Binder variants against a mycothiol acetyltransferase

The target is the N-acetyltransferase domain of Rhodococcus opacus mycothiol acetyltransferase.

Target sequence: DRLDGAQAADVSALLGRATAADGTAPVSEQGVHAVSGAGGDGVRHLVETDADRIVGYAQLQPGHGEHPAMAELAVDPEARGRGIGGRLVAEVLSAGGPDTRVWAHGNLPAAQAVAQRLGLTGARELLQLRRPLAGAELPELVVLE

Starting minibinder: GIRIDAHVEDGNAYVNIDRPVDEVVDLVEVFYRGQYRVFPVSDFEVLNEDVLYRIRREEDSNQ

Structure prediction before any mutation:
């Protein structure tokens, strides 16, 4: 269940490579802390290996009360295209049960493809949005009822 | 339509929306230079989108 020190370092590096490749972190800040054991009691850690290298990682927060299990995952950018993401998703669903929810940070095309192949559907979205306000291009004031 | 207030910083309006996929947020209210302005969400650049996925169930295809 717990990662040893070498595994934790390898996972942390994998997460960094995924962030750099994708432009978005695949695991939340809380999840990153759990990799090193900080505040992560009860968290399950799943790895996929190739020739004893960690090439994929999934983190599963078990469900409690009315809250379903929740998972986050990442595949090493250098190992993508080998079905590792799909296997990790299947593993977290098996481990967490049929109500398990899986975050796709950045909702990247590869994650969408895995979701479609495995029959997953989006339940919730988090959007971060921006609009410039400077200059003469501000829209007219609109009063809405 | 659901209105959401924006945070204004450095001449930009920022908003974070956390919603079920079937709930529509279509308008953003921005207080800027002493006035409230309303923008459609479509005026905004998407900086990031996270989606929470689950197993599709038979009842999900019904209303």
């Amino acid at each position: 269940d717990r990662l040893d020190g070498a595994q934790a370092a390898d996972v942390s590096a994998l997460l960094g490579r995924a962030t750099a490749a994708d432009g978005t972190a695949p695991v939340s800040e809380q999840g990153v802390h759990a990799v090193s054991g900080a505040g992560g009691d009860g968290v399950r850690h799943l790895v996929e290996t190739d020739a004893d290298r960690i090439v994929g990682y999934a983190q599963l927060q078990p469900g409690h009360g009315e809250h379903p299990a929740m998972a986050e995952l990442a595949v090493d950018p250098e190992a993508r295209g080998r079905g590792i993401g799909g296997r990790l998703v299947a593993e977290v669903l098996s481990a967490g049960g049929p109500d398990t929810r899986v975050w796709a940070h950045g909702n990247l095309p590869a994650a969408q493809a895995v979701a479609q192949r495995l029959g997953l559907t989006g339940a919730r979205e988090l959007l971060q949005l921006r609009r410039p306000l400077a200059g003469a291009e501000l829209p007219e004031l609109v009063v809405l009822e | 339509g659901i209105r959401i207030d924006a945070h204004v910083e450095d001449g930009n309006a920022y908003v974070n929306i956390d919603r079920p996929v079937d709930e529509v947020v279509d308008l953003v209210e921005v207080f800027y230079r002493g006035q409230y302005r309303v923008f459609p969400v479509s005026d905004f650049e998407v900086l990031n989108e996270d989606v929470l996925y689950r197993i599709r169930r038979e009842e999900d295809s019904n209303q």

All structures and binding effects here are computed predictions, not measurements.

1. The binder takes Y14→W, R37→L and D50→L. On the target, the old residues respectively touch R130, hydrogen-bond to P139, and hydrogen-bond to H105 and G106. When it comes to these substitutions, predicted binding stays about where it was, and the start is kept. Binder L50 loses those side-chain bonds but still lies against target W103, H105 and L126, suggesting the bonds are dispensable.

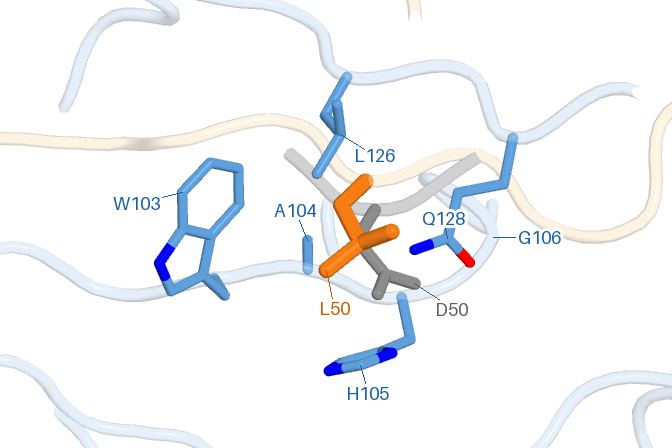
Binder D50→L, with the old side chain gray, the new one orange, and target residues including W103, H105 and L126 blue. These views use one predicted model apiece and draw its polar contacts as dashes; only those that persist from model to model count as bonds in the text.

2. Next come R19→F, F39→V and V46→L. Binder R19 forms a salt bridge with target E125, F39 touches target R131, L133 and P139, and V46 meets target L129. When you put these in, predicted affinity rises slightly, and all are carried forward. Binder F19 and L46 both reach target L127. Covering that leucine may outweigh the lost salt bridge and the packing given up at position 39.

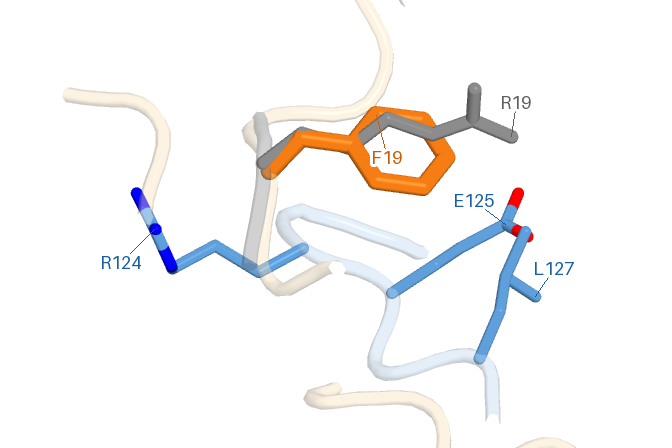
Binder R19→F beside target R124, E125 and L127.

3. I17→D, D43→Y and E45→W replace a contact with target L129 and salt bridges to target R131 and R130. When they are modeled, the complex is destabilized, so they are dropped. The aromatic rings find target P139 and P132, but both bridges vanish and binder D17 leaves target L129. The new packing probably cannot repay these losses.

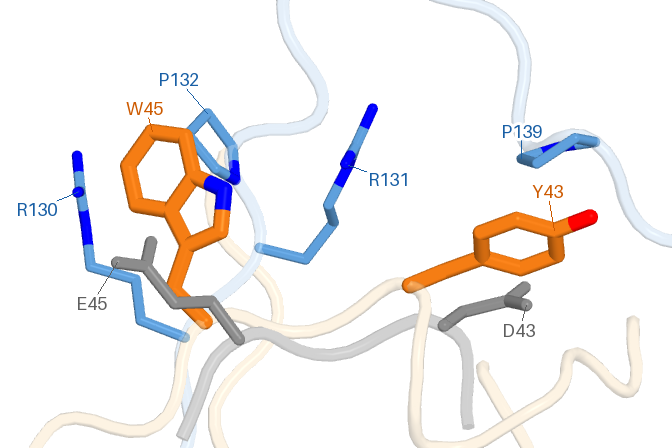
Binder E45→W and D43→Y with target R130, R131, P132 and P139.

4. This round makes F19→N, F44→W and D50→W, where the old side chains touch target E125 and L127, L129 through R131, and W103, H105 and L126, respectively. Relative to the best design so far, predicted binding deteriorates sharply, and the set is discarded. Binder N19 keeps only its backbone bond, while both tryptophans retain similar neighbors. Lost cover over target L127 or crowding by the larger rings could be responsible.

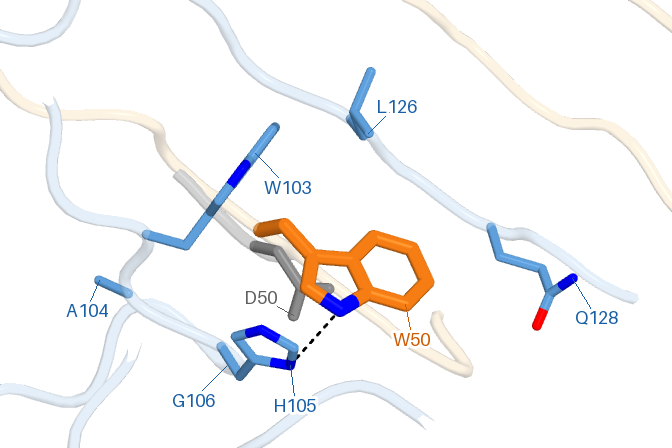
Binder D50→W among target W103, H105, L126 and Q128.

5. The substitutions are F44→Y, E49→Y and Y53→V. Binder F44 lies along target L129 through R131, and E49 near target E125. Binder Y53 nestles among target A104, A115 and L120 and hydrogen-bonds to target N107. Following these changes, the target is expected to be bound far more weakly, so none is kept. Both new tyrosines maintain packing, but binder V53 cannot reach target A104, A115 or N107. Vacating that pocket is a plausible cause.

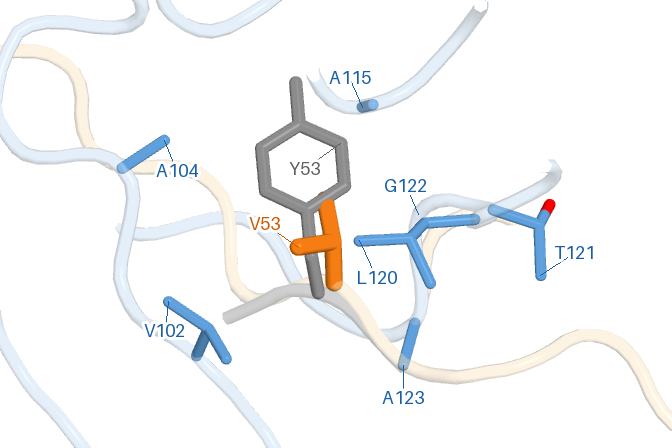
Binder Y53→V among target V102, A104, A115 and L120.

6. V15→N, Y32→W and E45→T alter residues that respectively pair with the backbone of target L129, touch target L133 and form a salt bridge with target R130. Here, predicted binding gets much worse, and the variant is set aside. The binder cannot be placed reliably, so contacts cannot explain the loss.

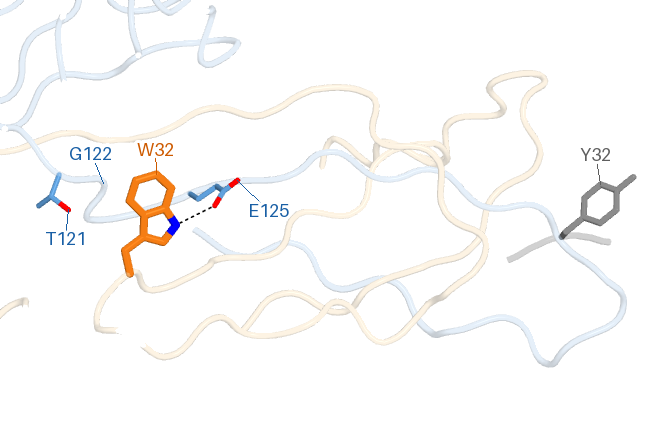
Binder Y32→W near target T121, G122 and E125, with the old binder laid onto the new pose.

7. The binder receives A13→D, N48→L and Y53→L. The alanine touches target L133, the asparagine hydrogen-bonds to target Q128, and the tyrosine fills the pocket by target A115. With these in place, predicted affinity falls steeply, and they are dropped. The binding geometry is again uncertain. A charge beside a leucine and the missing tyrosine ring are both suspects.

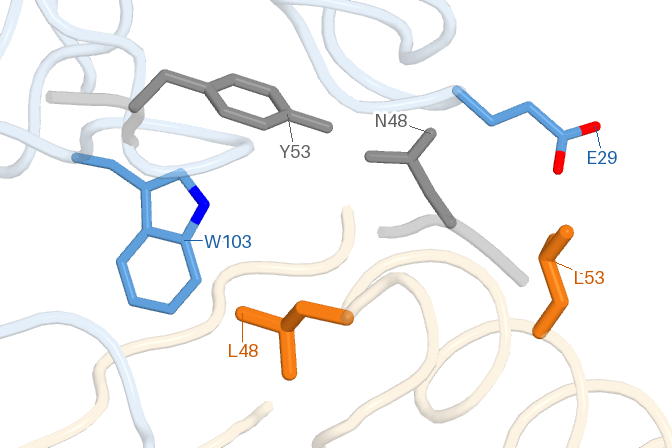
Binder Y53→L and N48→L with target E29 and W103, the old binder superimposed on the new pose.

8. N12→W, A13→Q and R54→L change residues touching target R130, L133, and R101, T121 and A123, respectively. The modeled complex is slightly destabilized, so the round 2 design stays. Binder W12 and Q13 add contacts with target R131, while binder L54 packs only against target A123. The arginine's long side chain may have been useful despite the like charge of target R101.

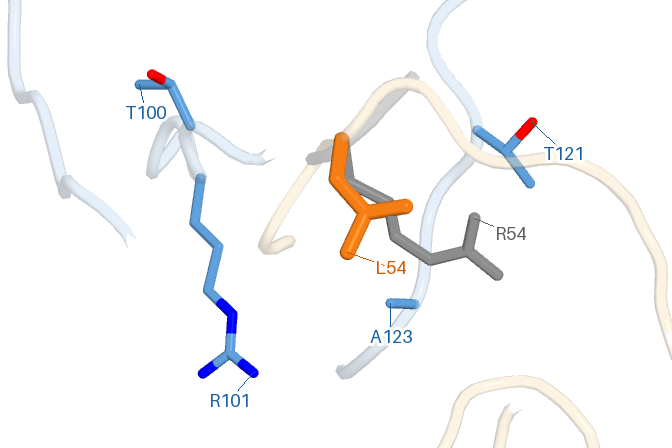
Binder R54→L beside target R101, T121 and A123.

9. Next are V8→Y, F44→M and R56→N, at residues meeting target L133, L129 through R131, and the G119 backbone. Against the best design so far, predicted binding deteriorates, and none is retained. Binder Y8 only grazes target L133, M44 keeps the same neighbors, and binder D43 loses its bridge to target R131. A flexible methionine may support this region less well than a flat ring.

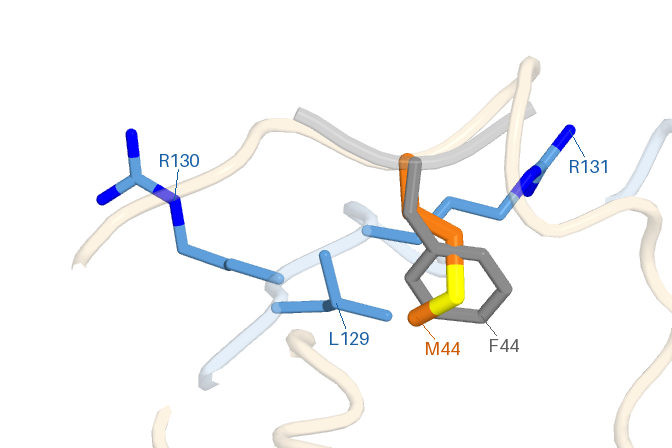
Binder F44→M against target L129, R130 and R131.

10. This round tries V21→T, R37→Y and L46→V. Binder V21 rests on target G122 through R124, R37 brushes target L138 and L141, and L46 covers target L127 and L129. Afterward, the target is predicted to be bound about as well, leaving the best design so far unchanged. Binder Y37 settles against target L138 and L141, perhaps offsetting T21's lack of steady contact and V46's retreat from target L127.

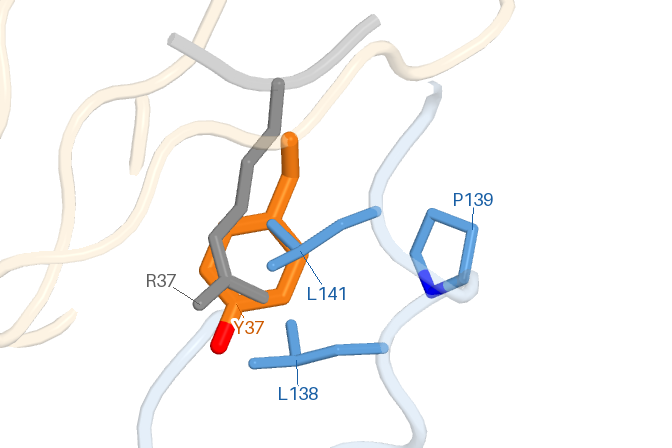
Binder R37→Y near target L138, P139 and L141, with the old binder laid onto the new pose.

11. E45→L, N48→H and E49→R replace a salt bridge to target R130, a side-chain hydrogen bond to target Q128, and a like charge near target E125. For this set, predicted binding gets worse, and it is dropped. Binder R49 pairs with target E125 and H48 reaches target T24, but L45 keeps only its backbone bond. The lost bridge may outweigh those gains.

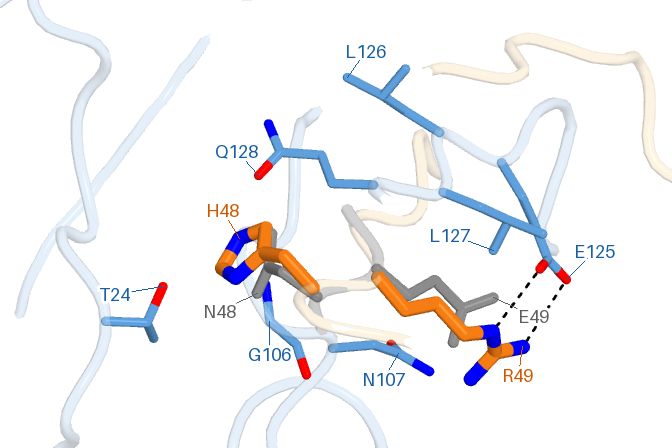
Binder E49→R and N48→H with target T24, G106, E125 and Q128.

12. The binder takes G11→Y, L47→H and E49→W, at residues meeting the backbone of target L133, target Q128 through R130, and target L127. When you put these in, predicted affinity roughly holds, and they are not adopted. Their backbone bonds persist, and binder W49 hydrogen-bonds to target E125. Reliance on the backbone may make these positions tolerant.

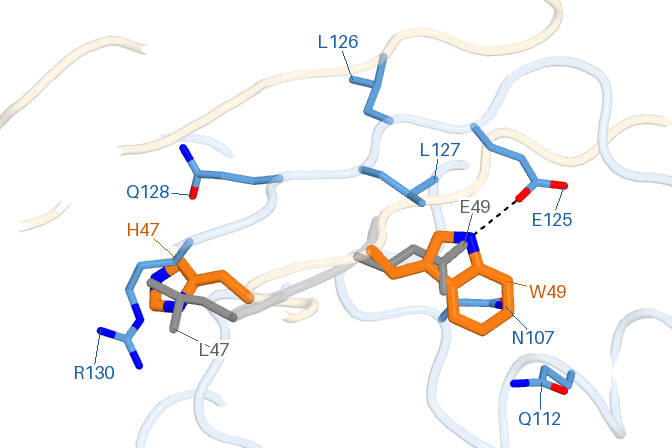
Binder E49→W and L47→H with target N107, E125, L127, Q128 and R130.

13. V21→T and R37→Y return, now with L52→Q. The valine and arginine sit as in round 10, and the leucine touches target R101, V102, W103 and R124. When modeled, the complex is slightly stabilized, giving a new best design so far. Binder Q52 hydrogen-bonds to target R101, T21 bonds to the backbone of target G122, and Y37 touches target L138. An amide plausibly suits a site flanked by arginines, though its effect is not isolated.

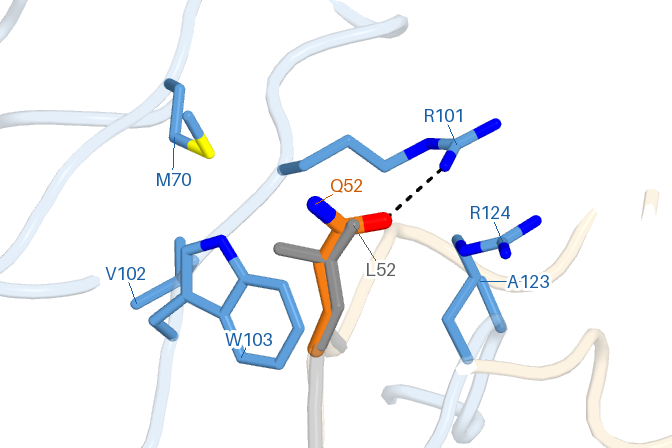
Binder L52→Q among target R101, W103 and R124.

14. F19→R, L46→V and Q52→L restore starting residues, replacing side chains that cover target L127 or bond to target R101. Relative to the round 13 design, predicted binding deteriorates, so that design stays. Binder R19 and V46 both miss target L127, and L52 cannot form the side-chain hydrogen bond. This supports the readings of rounds 2 and 13 without separating them.

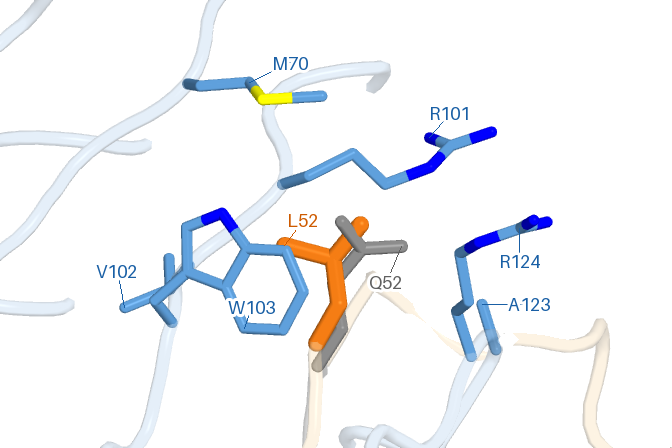
Binder Q52→L among target R101, V102, W103 and R124.

15. The substitutions are N12→I, N16→R and E49→R. Binder N12 touches target R130, N16 skims target L126 through Q128, and E49 sits near target E125. Following them, the target is predicted to be bound better, and all are kept. Binder I12 rests on target R130, R16 lies against target L126, and R49 forms a salt bridge with target E125. Turning repulsion into attraction probably helps, with binder E45 and N48 intact, unlike in round 11.

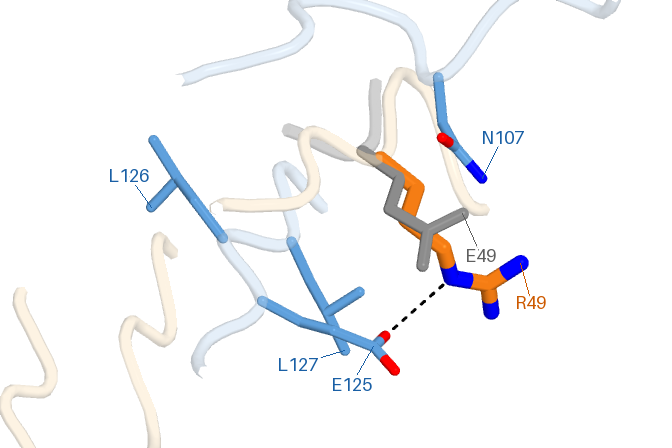
Binder E49→R beside target N107, E125 and L127.

The best design overall combines rounds 2, 13 and 15 and is predicted to bind far better than the start: GIRIDAHVEDGIAYVRIDFPTDEVVDLVEVFYRGQYYVVPVSDFELLNRDVQYRIRREEDSNQ

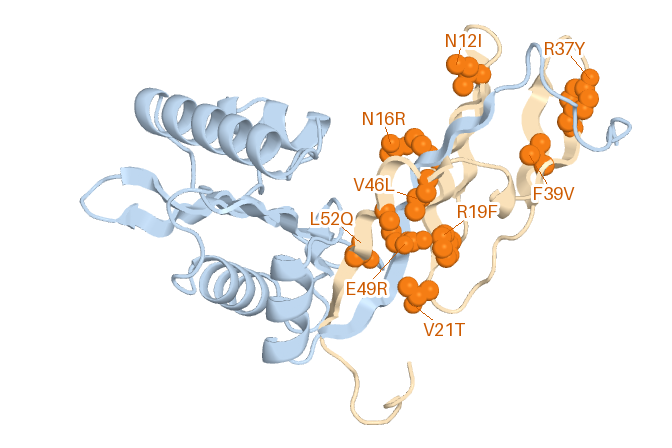
The final complex, with the target pale blue, the binder pale orange, and side chains that differ from the start as orange spheres.

The predictions favor a binder whose strands, around positions 13–19 and 45–54, pair with the target's backbone, especially along A123 through R131. On that framework they favor binder Y53 in the pocket by target A115, hydrophobic F19 and L46 over target L127, and I17 and F44 against target L129. They also favor matched polar partners: acidic binder residues 43 and 45 for target R131 and R130, binder R49 for target E125, and perhaps binder Q52 for target R101.

They argue against shrinking binder Y53, replacing F44 or E45, putting acids at positions 13 or 17, or placing tryptophan at 50. Because substitutions always come in groups here, each single-position preference remains an inference.